Redesigning a nanobody against a DsrH/TusB family protein

The target was a DsrH/TusB family sulfur metabolism protein from an unclassified Psychrosphaera.

Target sequence: MTTTNSLHILFTSDQWNNVKQLLSSGDKVVFTQDAVYRLPTIKPIDNISFFARELDCSARHIRENEHFEMINDLQWVEFCESANNILSW

Starting nanobody, numbered sequentially rather than by an antibody scheme: QVQLVESGGGVVQPGRSLRLSCAASGSFSSILIAGWYRQAPGKQRELVASITVANDRINYADSVKGRFTISRDNSKNTMYLQMNSLKPEDTAVYYCYALISYRITPGVASAELYWGQGTQVTVSS

In silico complex, binder last:
């Protein structure tokens, strides 16, 4: 079974505007490290799934909201393993 | 084309220390994030520690803060996990991982996730 989705992993908060320009329907975006600071202002995008690494949110006091899902280590690994390709920002 | 090679596991008594190593070999542009997971029998994998290599940002699981230290030696492409004050609940197979970048392109890079083979750490009296 192959997937057609790209996984975008953001490590800093300043890349979000660039990532938005490359998203395709079905893509997943995972906010990690300082990128999680972007999440309080994130807006939904049709057919794009937003996630945040739970450990990074906890360390930075980022609270969950309805626009993204926190994921644990197992979920993070599964996303990486199932992605058609992984793009880092 | 990338291989992660682990060492350092073993059997120790509570309160003792172990140092795990994870060396990366092969052809790649950089390591983006690396770290350690562990898995005890009957439990899900747990993140132990991670490091974002470009800026040395480190995260630890709450259960190991103050006892475990992640570090690296850039000259050897090797990451270490120093595990002090070991407890029976630290018993698990420890896996290193690395998210590897293959391209140098402004703004975005292709990446792949690699795993080590796992090394057993057993803490018992």
């Amino acid at each position: 079974m192959t997937t057609t989705n790209s996984l975008h992993i953001l490590f800093t908060s300043d890349q979000w505007n660039n990532v938005k320009q490359l998203l395709s329907s079905g893509d997943k975006v995972v906010f990690t490290q300082d990128a999680v600071y972007r999440l309080p202002t994130i807006k939904p995008i049709d057919n794009i799934s937003f996630f945040a690494r739970e450990l990074d949110c906890s360390a930075r006091h980022i609270r969950e909201n309805e626009h993204f899902e926190m994921i644990n280590d197992l979920q993070w690994v599964e996303f990486c393993e199932s992605a058609n390709n992984i793009l880092s920002w | 084309q990338v291989q992660l090679v682990e060492s350092g596991g073993g059997v120790v008594q509570p309160g003792r220390s172990l140092r795990l190593s994870c060396a990366a070999s092969g052809s790649f542009s950089s390591i983006l994030i690396a770290g350690w997971y562990r898995q005890a029998p009957g439990k899900q994998r747990e993140l132990v520690a991670s490091i974002t290599v470009a800026n040395d940002r480190i995260n630890y699981a709450d259960s190991v803060k103050g006892r475990f230290t992640i570090s690296r030696d850039n000259s050897k492409n090797t990451m270490y996990l120093q595990m002090n004050s070991l407890k029976p609940e630290d018993t698990a197979v420890y896996y290193c991982y690395a998210l590897i970048s293959y391209r140098i392109t402004p703004g975005v890079a292709s990446a792949e996730l690699y795993w080590g083979q796992g090394t057993q750490v057993t803490v018992s009296s």

All structures and binding outcomes here were computed, and none was measured.

In the first round, with Ala111Gly in CDR3, the binder was predicted to hold the target far less tightly than the starting design. Ala111 had made a main-chain hydrogen bond with target Ile86 and rested against that residue, whereas the variant could not be placed reliably. Glycine can make the same bond, so the likely costs were the missing methyl group and a more flexible backbone.

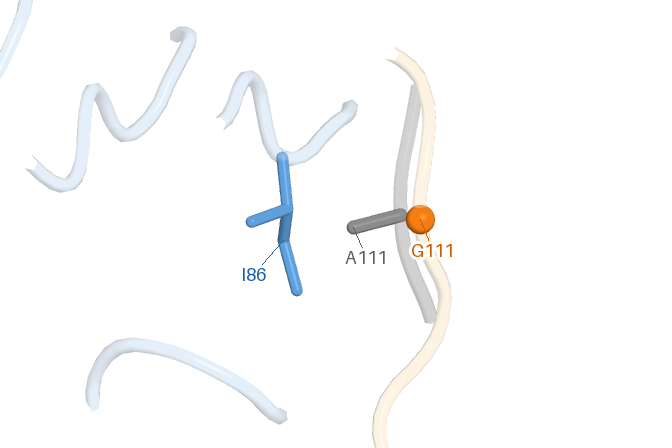
Ala111Gly overlaid on the earlier pose beside target Ile86, with the old side chain in gray, the new in orange and target residues in blue. In every panel, a dashed line is a polar contact in that particular model; some don't hold up in repeat predictions, and the text doesn't count them.

The predicted effect of Thr52Asn in CDR2, judged against the incumbent (still the starting design), was a large reduction in binding. Thr52 had leaned on target Gln33, and with asparagine no dependable complex emerged. That one contact does little to explain so large a loss.

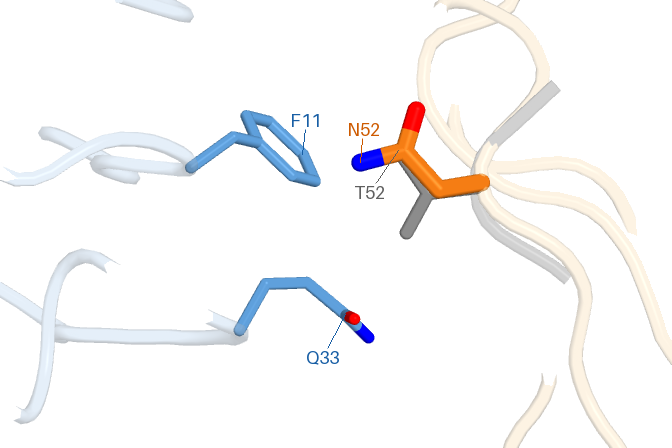
Thr52Asn overlaid on the earlier pose, with target Phe11 and Gln33.

For Ser50Met/Arg57Gln/Ala111Glu, computed affinity fell steeply. In the incumbent, Ser50 grazed target Arg53, Arg57 lay near the like charge of target Arg60, and Ala111 sat on target Ile86. The variant had no trustworthy pose. A carboxylate beside that hydrophobic isoleucine was a plausible culprit, but the three mutations could not be separated.

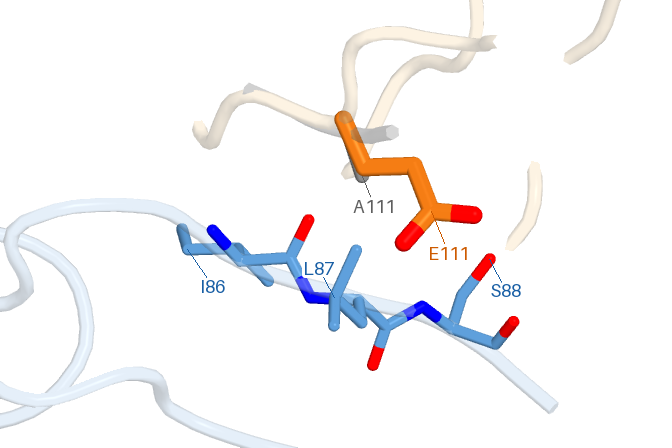
Ala111Glu overlaid on the earlier pose, with target Ile86, Leu87 and Ser88.

In the Ile33Met/Ala111Met variant, modelled recognition of the target was poorer. Ile33, in CDR1, had only brushed target Arg53, while Ala111 lay directly against the target strand at Ile86. Methionine may have been too long for the latter site, although the uncertain placement left neither new side chain with contacts to interpret.

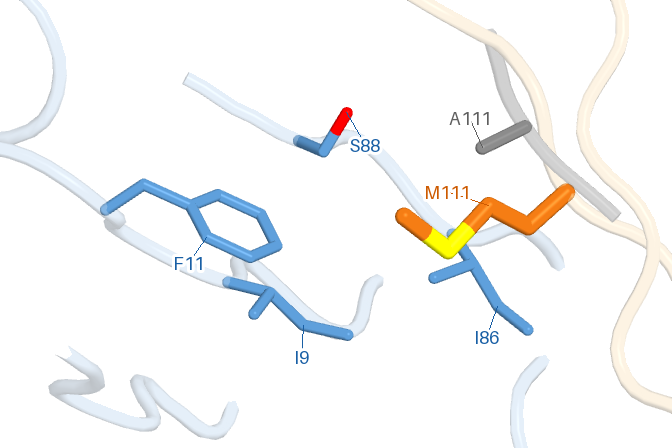
Ala111Met with target Ile9, Phe11, Ile86 and Ser88.

With Val108Pro in CDR3, the binder was predicted to bind more tightly, and this became the incumbent. Valine had touched target Trp89, and proline kept that contact while adding target Leu87. Elsewhere, binder Arg103 gained a hydrogen bond to the backbone of target Ser88, and binder Arg57 traded its proximity to target Arg60 for contact with Ala59. The proline ring probably both fitted the hydrophobic patch and steadied the loop beside the strand.

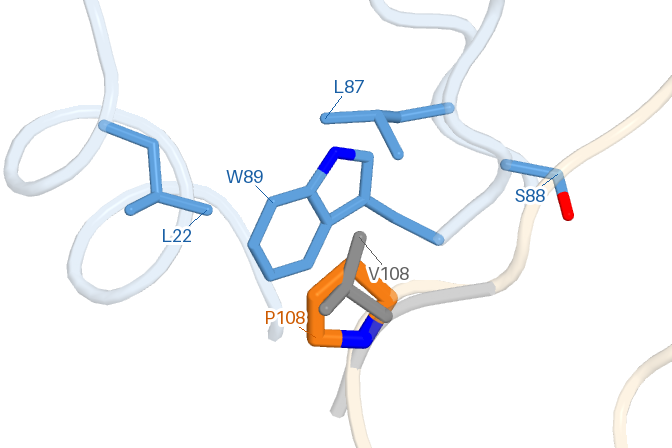
Val108Pro with target Leu22, Leu87, Ser88 and Trp89.

The effect of Thr52Arg on this new incumbent was a large reduction in predicted binding. Thr52 had been in glancing contact with target Gln33, Arg53 and Trp76, and the arginine variant found no convincing pose. In this background, a long cationic side chain may have approached target Arg53 with too little negative charge nearby to compensate.

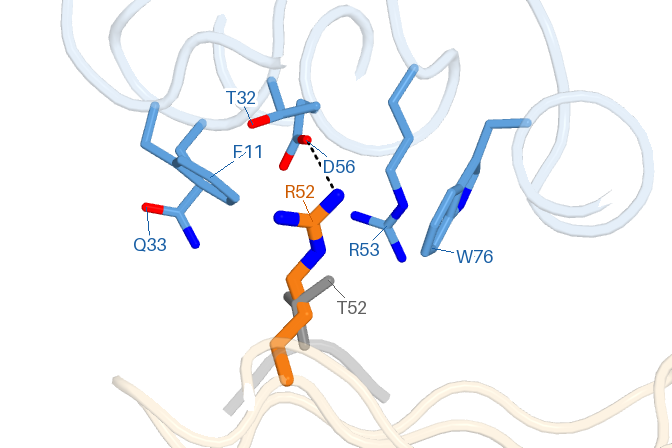
Thr52Arg with target Phe11, Thr32, Gln33, Arg53, Asp56 and Trp76.

For Ile33Glu/Ala109Arg, expected affinity rose, and both mutations were carried forward. Ile33 had by then been resting on target Trp76. Glutamate instead hydrogen-bonded to that tryptophan and formed a salt bridge with target Arg53. Arg109 simply retained the hydrogen bonds that the alanine backbone had made to target Ser88. The framework adjusted too: binder Tyr37 moved from target Leu74 to Asp73, binder Gln44 replaced Leu47 against Leu74, and binder Ser50 lost its bond to Asp73. The new charge pair was the likeliest source of the gain, though it was not tested alone.

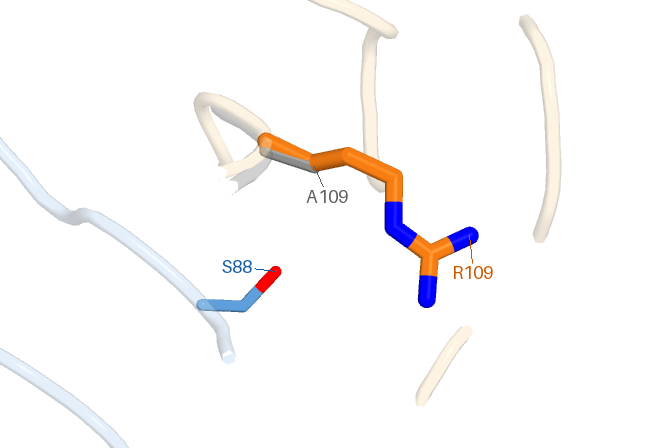
Ala109Arg with target Ser88.

In the Arg57Glu/Asn59Thr/Leu113Lys variant, predicted recognition was far poorer. In the incumbent, Arg57 was again near target Arg60, Asn59 lay against target Leu55, and Leu113 in CDR3 covered Val77, Cys80 and Glu81 on a target helix. Reversing the charge at 57 looked favorable on paper, yet the complex could not be modelled with confidence. Disturbed packing at the other two sites may have outweighed any benefit.

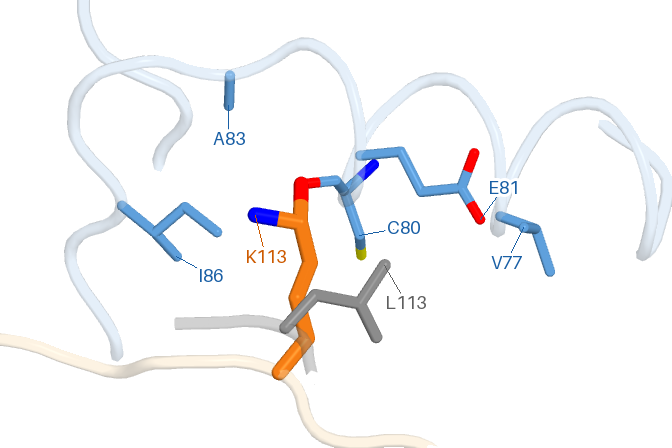
Leu113Lys with target Val77, Cys80, Glu81, Ala83 and Ile86.

With Asn59Asp/Leu113Arg, the binder was computed to bind far less tightly. Both mutations put charges where neutral residues had packed, on target Leu55 and the Val77 to Glu81 surface respectively, and again no reliable pose resulted. Target Glu81 might seem to invite arginine, but neighboring Val77 and Cys80 probably suited leucine better.

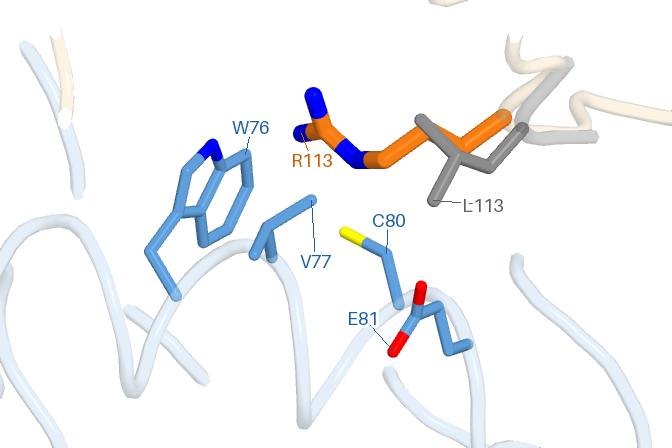
Leu113Arg overlaid on the earlier pose, with target Trp76, Val77, Cys80 and Glu81.

The modelled effect of Asn55Tyr/Arg109Glu/Leu113Ser was a large reduction in binding. In CDR2, Tyr55 gave up the asparagine's hydrogen bond to target Gln33 and found no lasting partner. Glu109 preserved the backbone bonds to target Ser88. Ser113 touched target Cys80 and hydrogen-bonded to its backbone, but no longer reached Val77 or Glu81. The pose shifted, with binder Pro108 leaving target Leu87 and binder Trp115 losing a hydrogen bond to target Glu81. The new polar bond apparently could not repay these scattered losses.

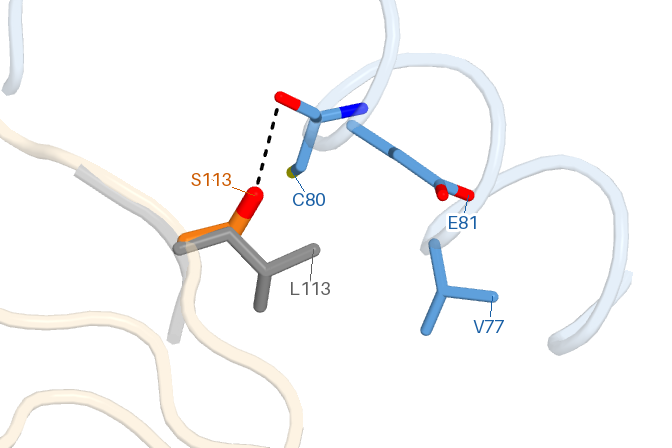
Leu113Ser with target Val77, Cys80 and Glu81.

For Asn55Tyr/Arg57Tyr/Leu99Val, predicted affinity fell sharply. Tyr55 lay against target Gln33 without the former hydrogen bond. Tyr57 removed the like-charge pairing with target Arg60 but merely skimmed target Asp56, Ala59 and Arg60. In CDR3, shortening Leu99 to valine lost the contact with target Trp76. The variant seemed to exchange well-formed interactions for loose aromatic ones.

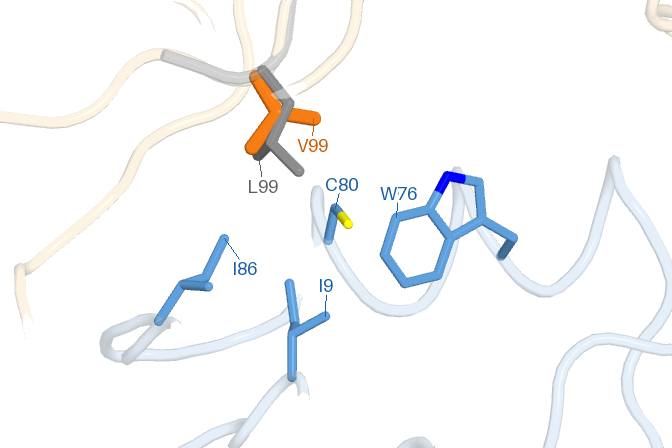
Leu99Val with target Ile9, Trp76, Cys80 and Ile86.

In the Glu33Gln/Asn55Glu variant, computed recognition was much poorer. Binder Gln33 lay on target Trp76 and hydrogen-bonded to Asp73, but the salt bridge to target Arg53 and the bond to Trp76 were gone. Glu55 gained a salt bridge with target Arg60, yet sat near the like charge of target Asp56 and kept only packing with target Gln33. Among several framework changes, binder Tyr37 slid from target Asp73 back to Leu74. This supported a role for the negative charge at binder position 33, without isolating it.

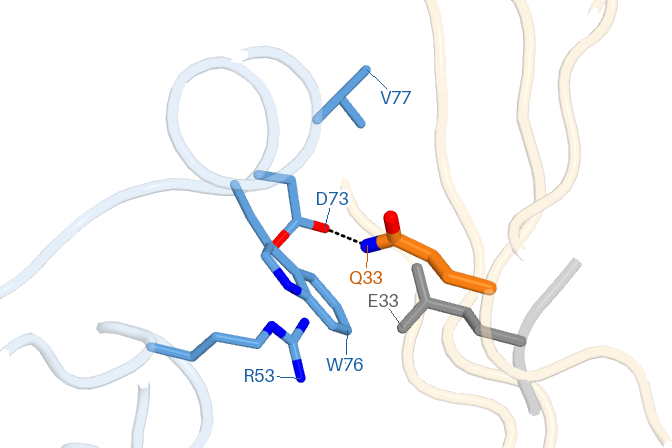
Glu33Gln with target Arg53, Asp73, Trp76 and Val77.

With Leu32Phe/Thr52Ile/Leu113Ile, the binder was expected to bind less tightly. Phe32 in CDR1 stayed on target Phe11 and added Ser88, while Ile113 touched the same helix residues as leucine. The visible losses were in CDR2, where Thr52 had by this stage been hydrogen-bonding to target Gln33. Isoleucine, lacking the hydroxyl, only grazed target Gln33 and Leu55, and binder Asn55 also lost its bond to that glutamine. Those unreplaced polar contacts may explain the decline.

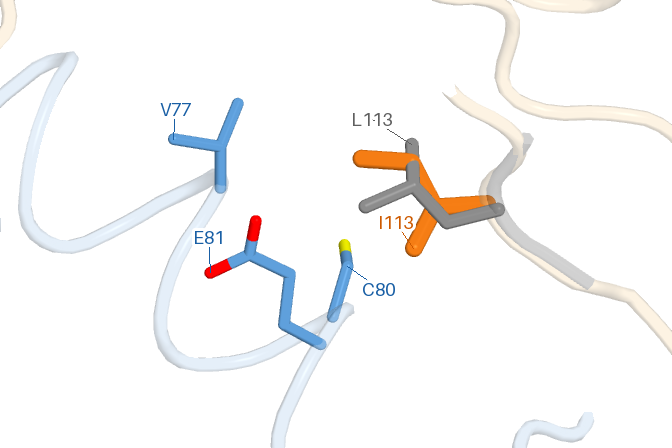
Leu113Ile with target Val77, Cys80 and Glu81.

The predicted effect of Thr52Arg/Asn55Arg/Gly107Pro was an improvement, and all three mutations entered the incumbent. Both CDR2 positions surrendered their hydrogen bonds to target Gln33, but Arg52 formed a salt bridge with target Asp56, despite lying near target Arg53, and Arg55 just reached target Asp34. In CDR3, Pro107 settled against target Trp89, where glycine had made no steady contact. Thr52Arg alone had fared badly earlier. Binder Glu33, acquired since, may have offset the charge of target Arg53, or the two accompanying mutations may have carried the gain.

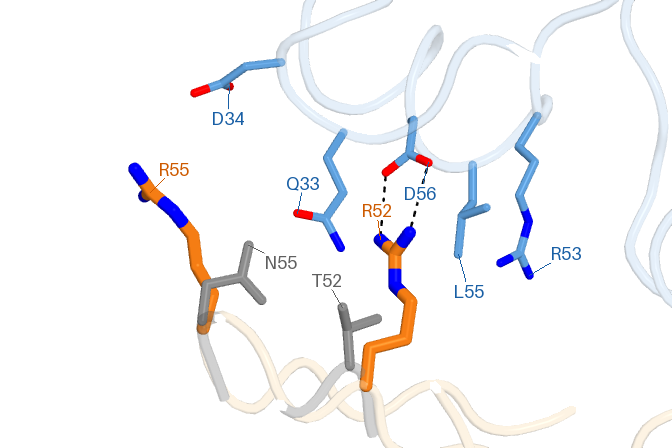
Thr52Arg/Asn55Arg with target Gln33, Asp34, Arg53, Leu55 and Asp56.

For Ala111Leu/Leu113Ile, modelled affinity dropped far below the incumbent's. Ala111 had still been paired with target Ile86, with Leu113 on target Cys80 and Glu81, and the variant had no well-defined placement. Since Ile113 had previously been accommodated with its contacts intact, suspicion fell mainly on the added bulk at 111.

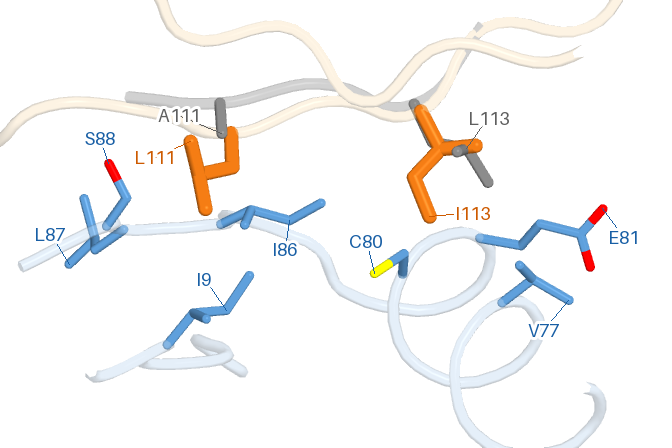
Ala111Leu/Leu113Ile overlaid on the earlier pose, with target residues including Val77, Cys80, Glu81 and Ile86.

In the Ala54Leu/Ile104Ser/Glu112Arg variant, predicted recognition was better, and the three mutations were kept. Ala54 in CDR2 had lacked a stable partner, whereas leucine reached the ring of target Phe11. Nearby, the backbone of binder Arg55 gained a hydrogen bond to target Gln33, and binder Asp56 formed a salt bridge with target Arg60, though it also neared the target's own Asp56. In CDR3, position 104 made no steady contact before or after, and position 112 lost a faint touch on target Ile86. The contacts thus pointed to Leu54, although indirect help from the other two could not be excluded.

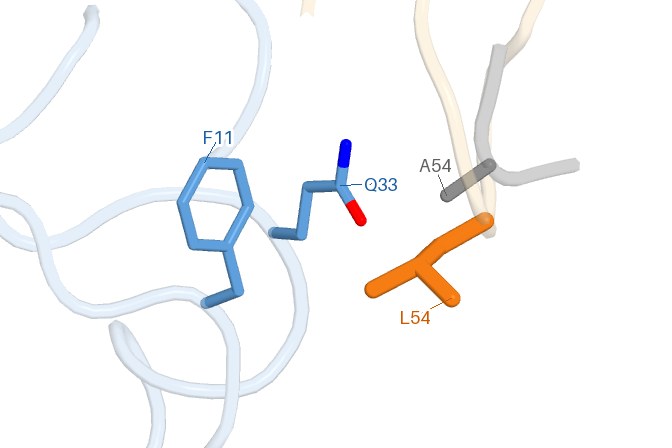
Ala54Leu with target Phe11 and Gln33.

With Glu33Phe/Arg52Val/Arg109Ala, the binder was predicted to bind far less tightly. Phe33 lay against target Asp73, Trp76 and Val77, and Val52 against target Gln33 and Arg53, but the salt bridges to target Arg53 and Asp56 vanished, as did the hydrogen bond to Trp76. Binder Tyr37 also let go of target Asp73 as the framework contacts rearranged. Ala109 kept the backbone bonds to target Ser88. Hydrophobic packing appeared to be a poor substitute for charge pairing on this part of the target.

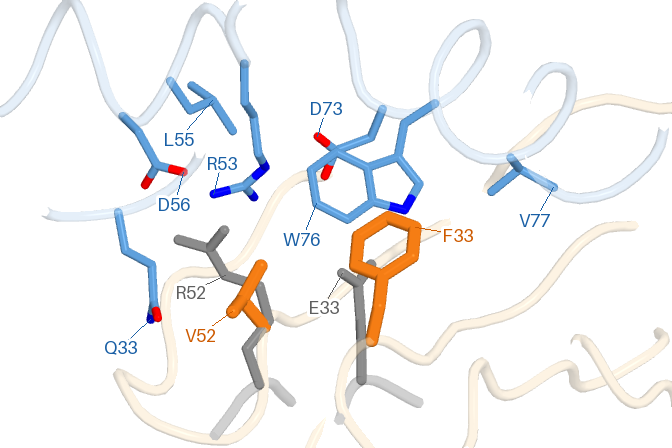
Glu33Phe/Arg52Val with target residues including Gln33, Arg53, Asp56, Asp73 and Trp76.

The best design overall came from the sixteenth round and carried Ile33Glu/Thr52Arg/Ala54Leu/Asn55Arg/Ile104Ser/Gly107Pro/Val108Pro/Ala109Arg/Glu112Arg. It was predicted to bind far better than the starting nanobody, with a confidently modelled interface.

Final sequence: QVQLVESGGGVVQPGRSLRLSCAASGSFSSILEAGWYRQAPGKQRELVASIRVLRDRINYADSVKGRFTISRDNSKNTMYLQMNSLKPEDTAVYYCYALISYRSTPPPRSARLYWGQGTQVTVSS

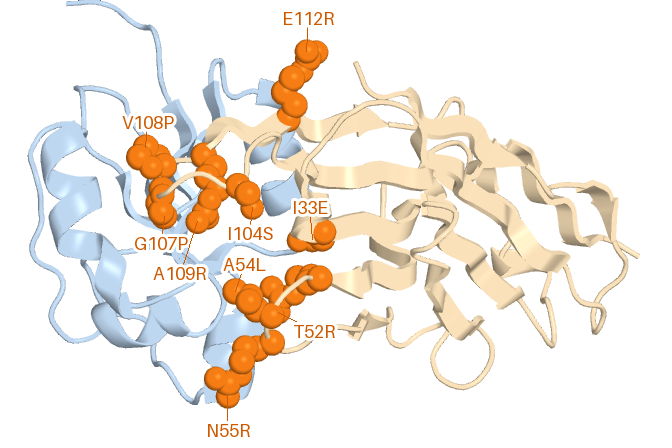
The whole final complex, with the target in pale blue, the binder in pale orange and the side chains that differ from the start as orange spheres.

Taken together, the predictions favored a CDR3 that paired its backbone with the target strand at Ile86 and Ser88, through binder positions 111 and 109. Position 109 kept its bonds as alanine, arginine or glutamate, whereas every variant that replaced Ala111 lost ground. Prolines at binder 107 and 108 suited the hydrophobic surface around target Trp89 and Leu87. Along the target helix from Asp73 to Glu81, the favored binder retained Leu99 and Leu113, supported by framework Tyr37 and Trp115.

In the other two loops, the predictions favored complementary charges: binder Glu33 against target Arg53 and Trp76 and, with that glutamate present, binder Arg52 against target Asp56. In the final model, binder Arg55 and Asp56 also paired with target Asp34 and Arg60 respectively, while binder Leu32 and Leu54 covered target Phe11. The binder changes to avoid were glycine or larger side chains at 111, polar or charged residues at 113, a shorter side chain at 99, removal of the charge at 33, and loss of the hydrogen bonds to target Gln33 without adequate compensation. Most of these preferences were inferred from mutations made together, and they may depend on the surrounding sequence.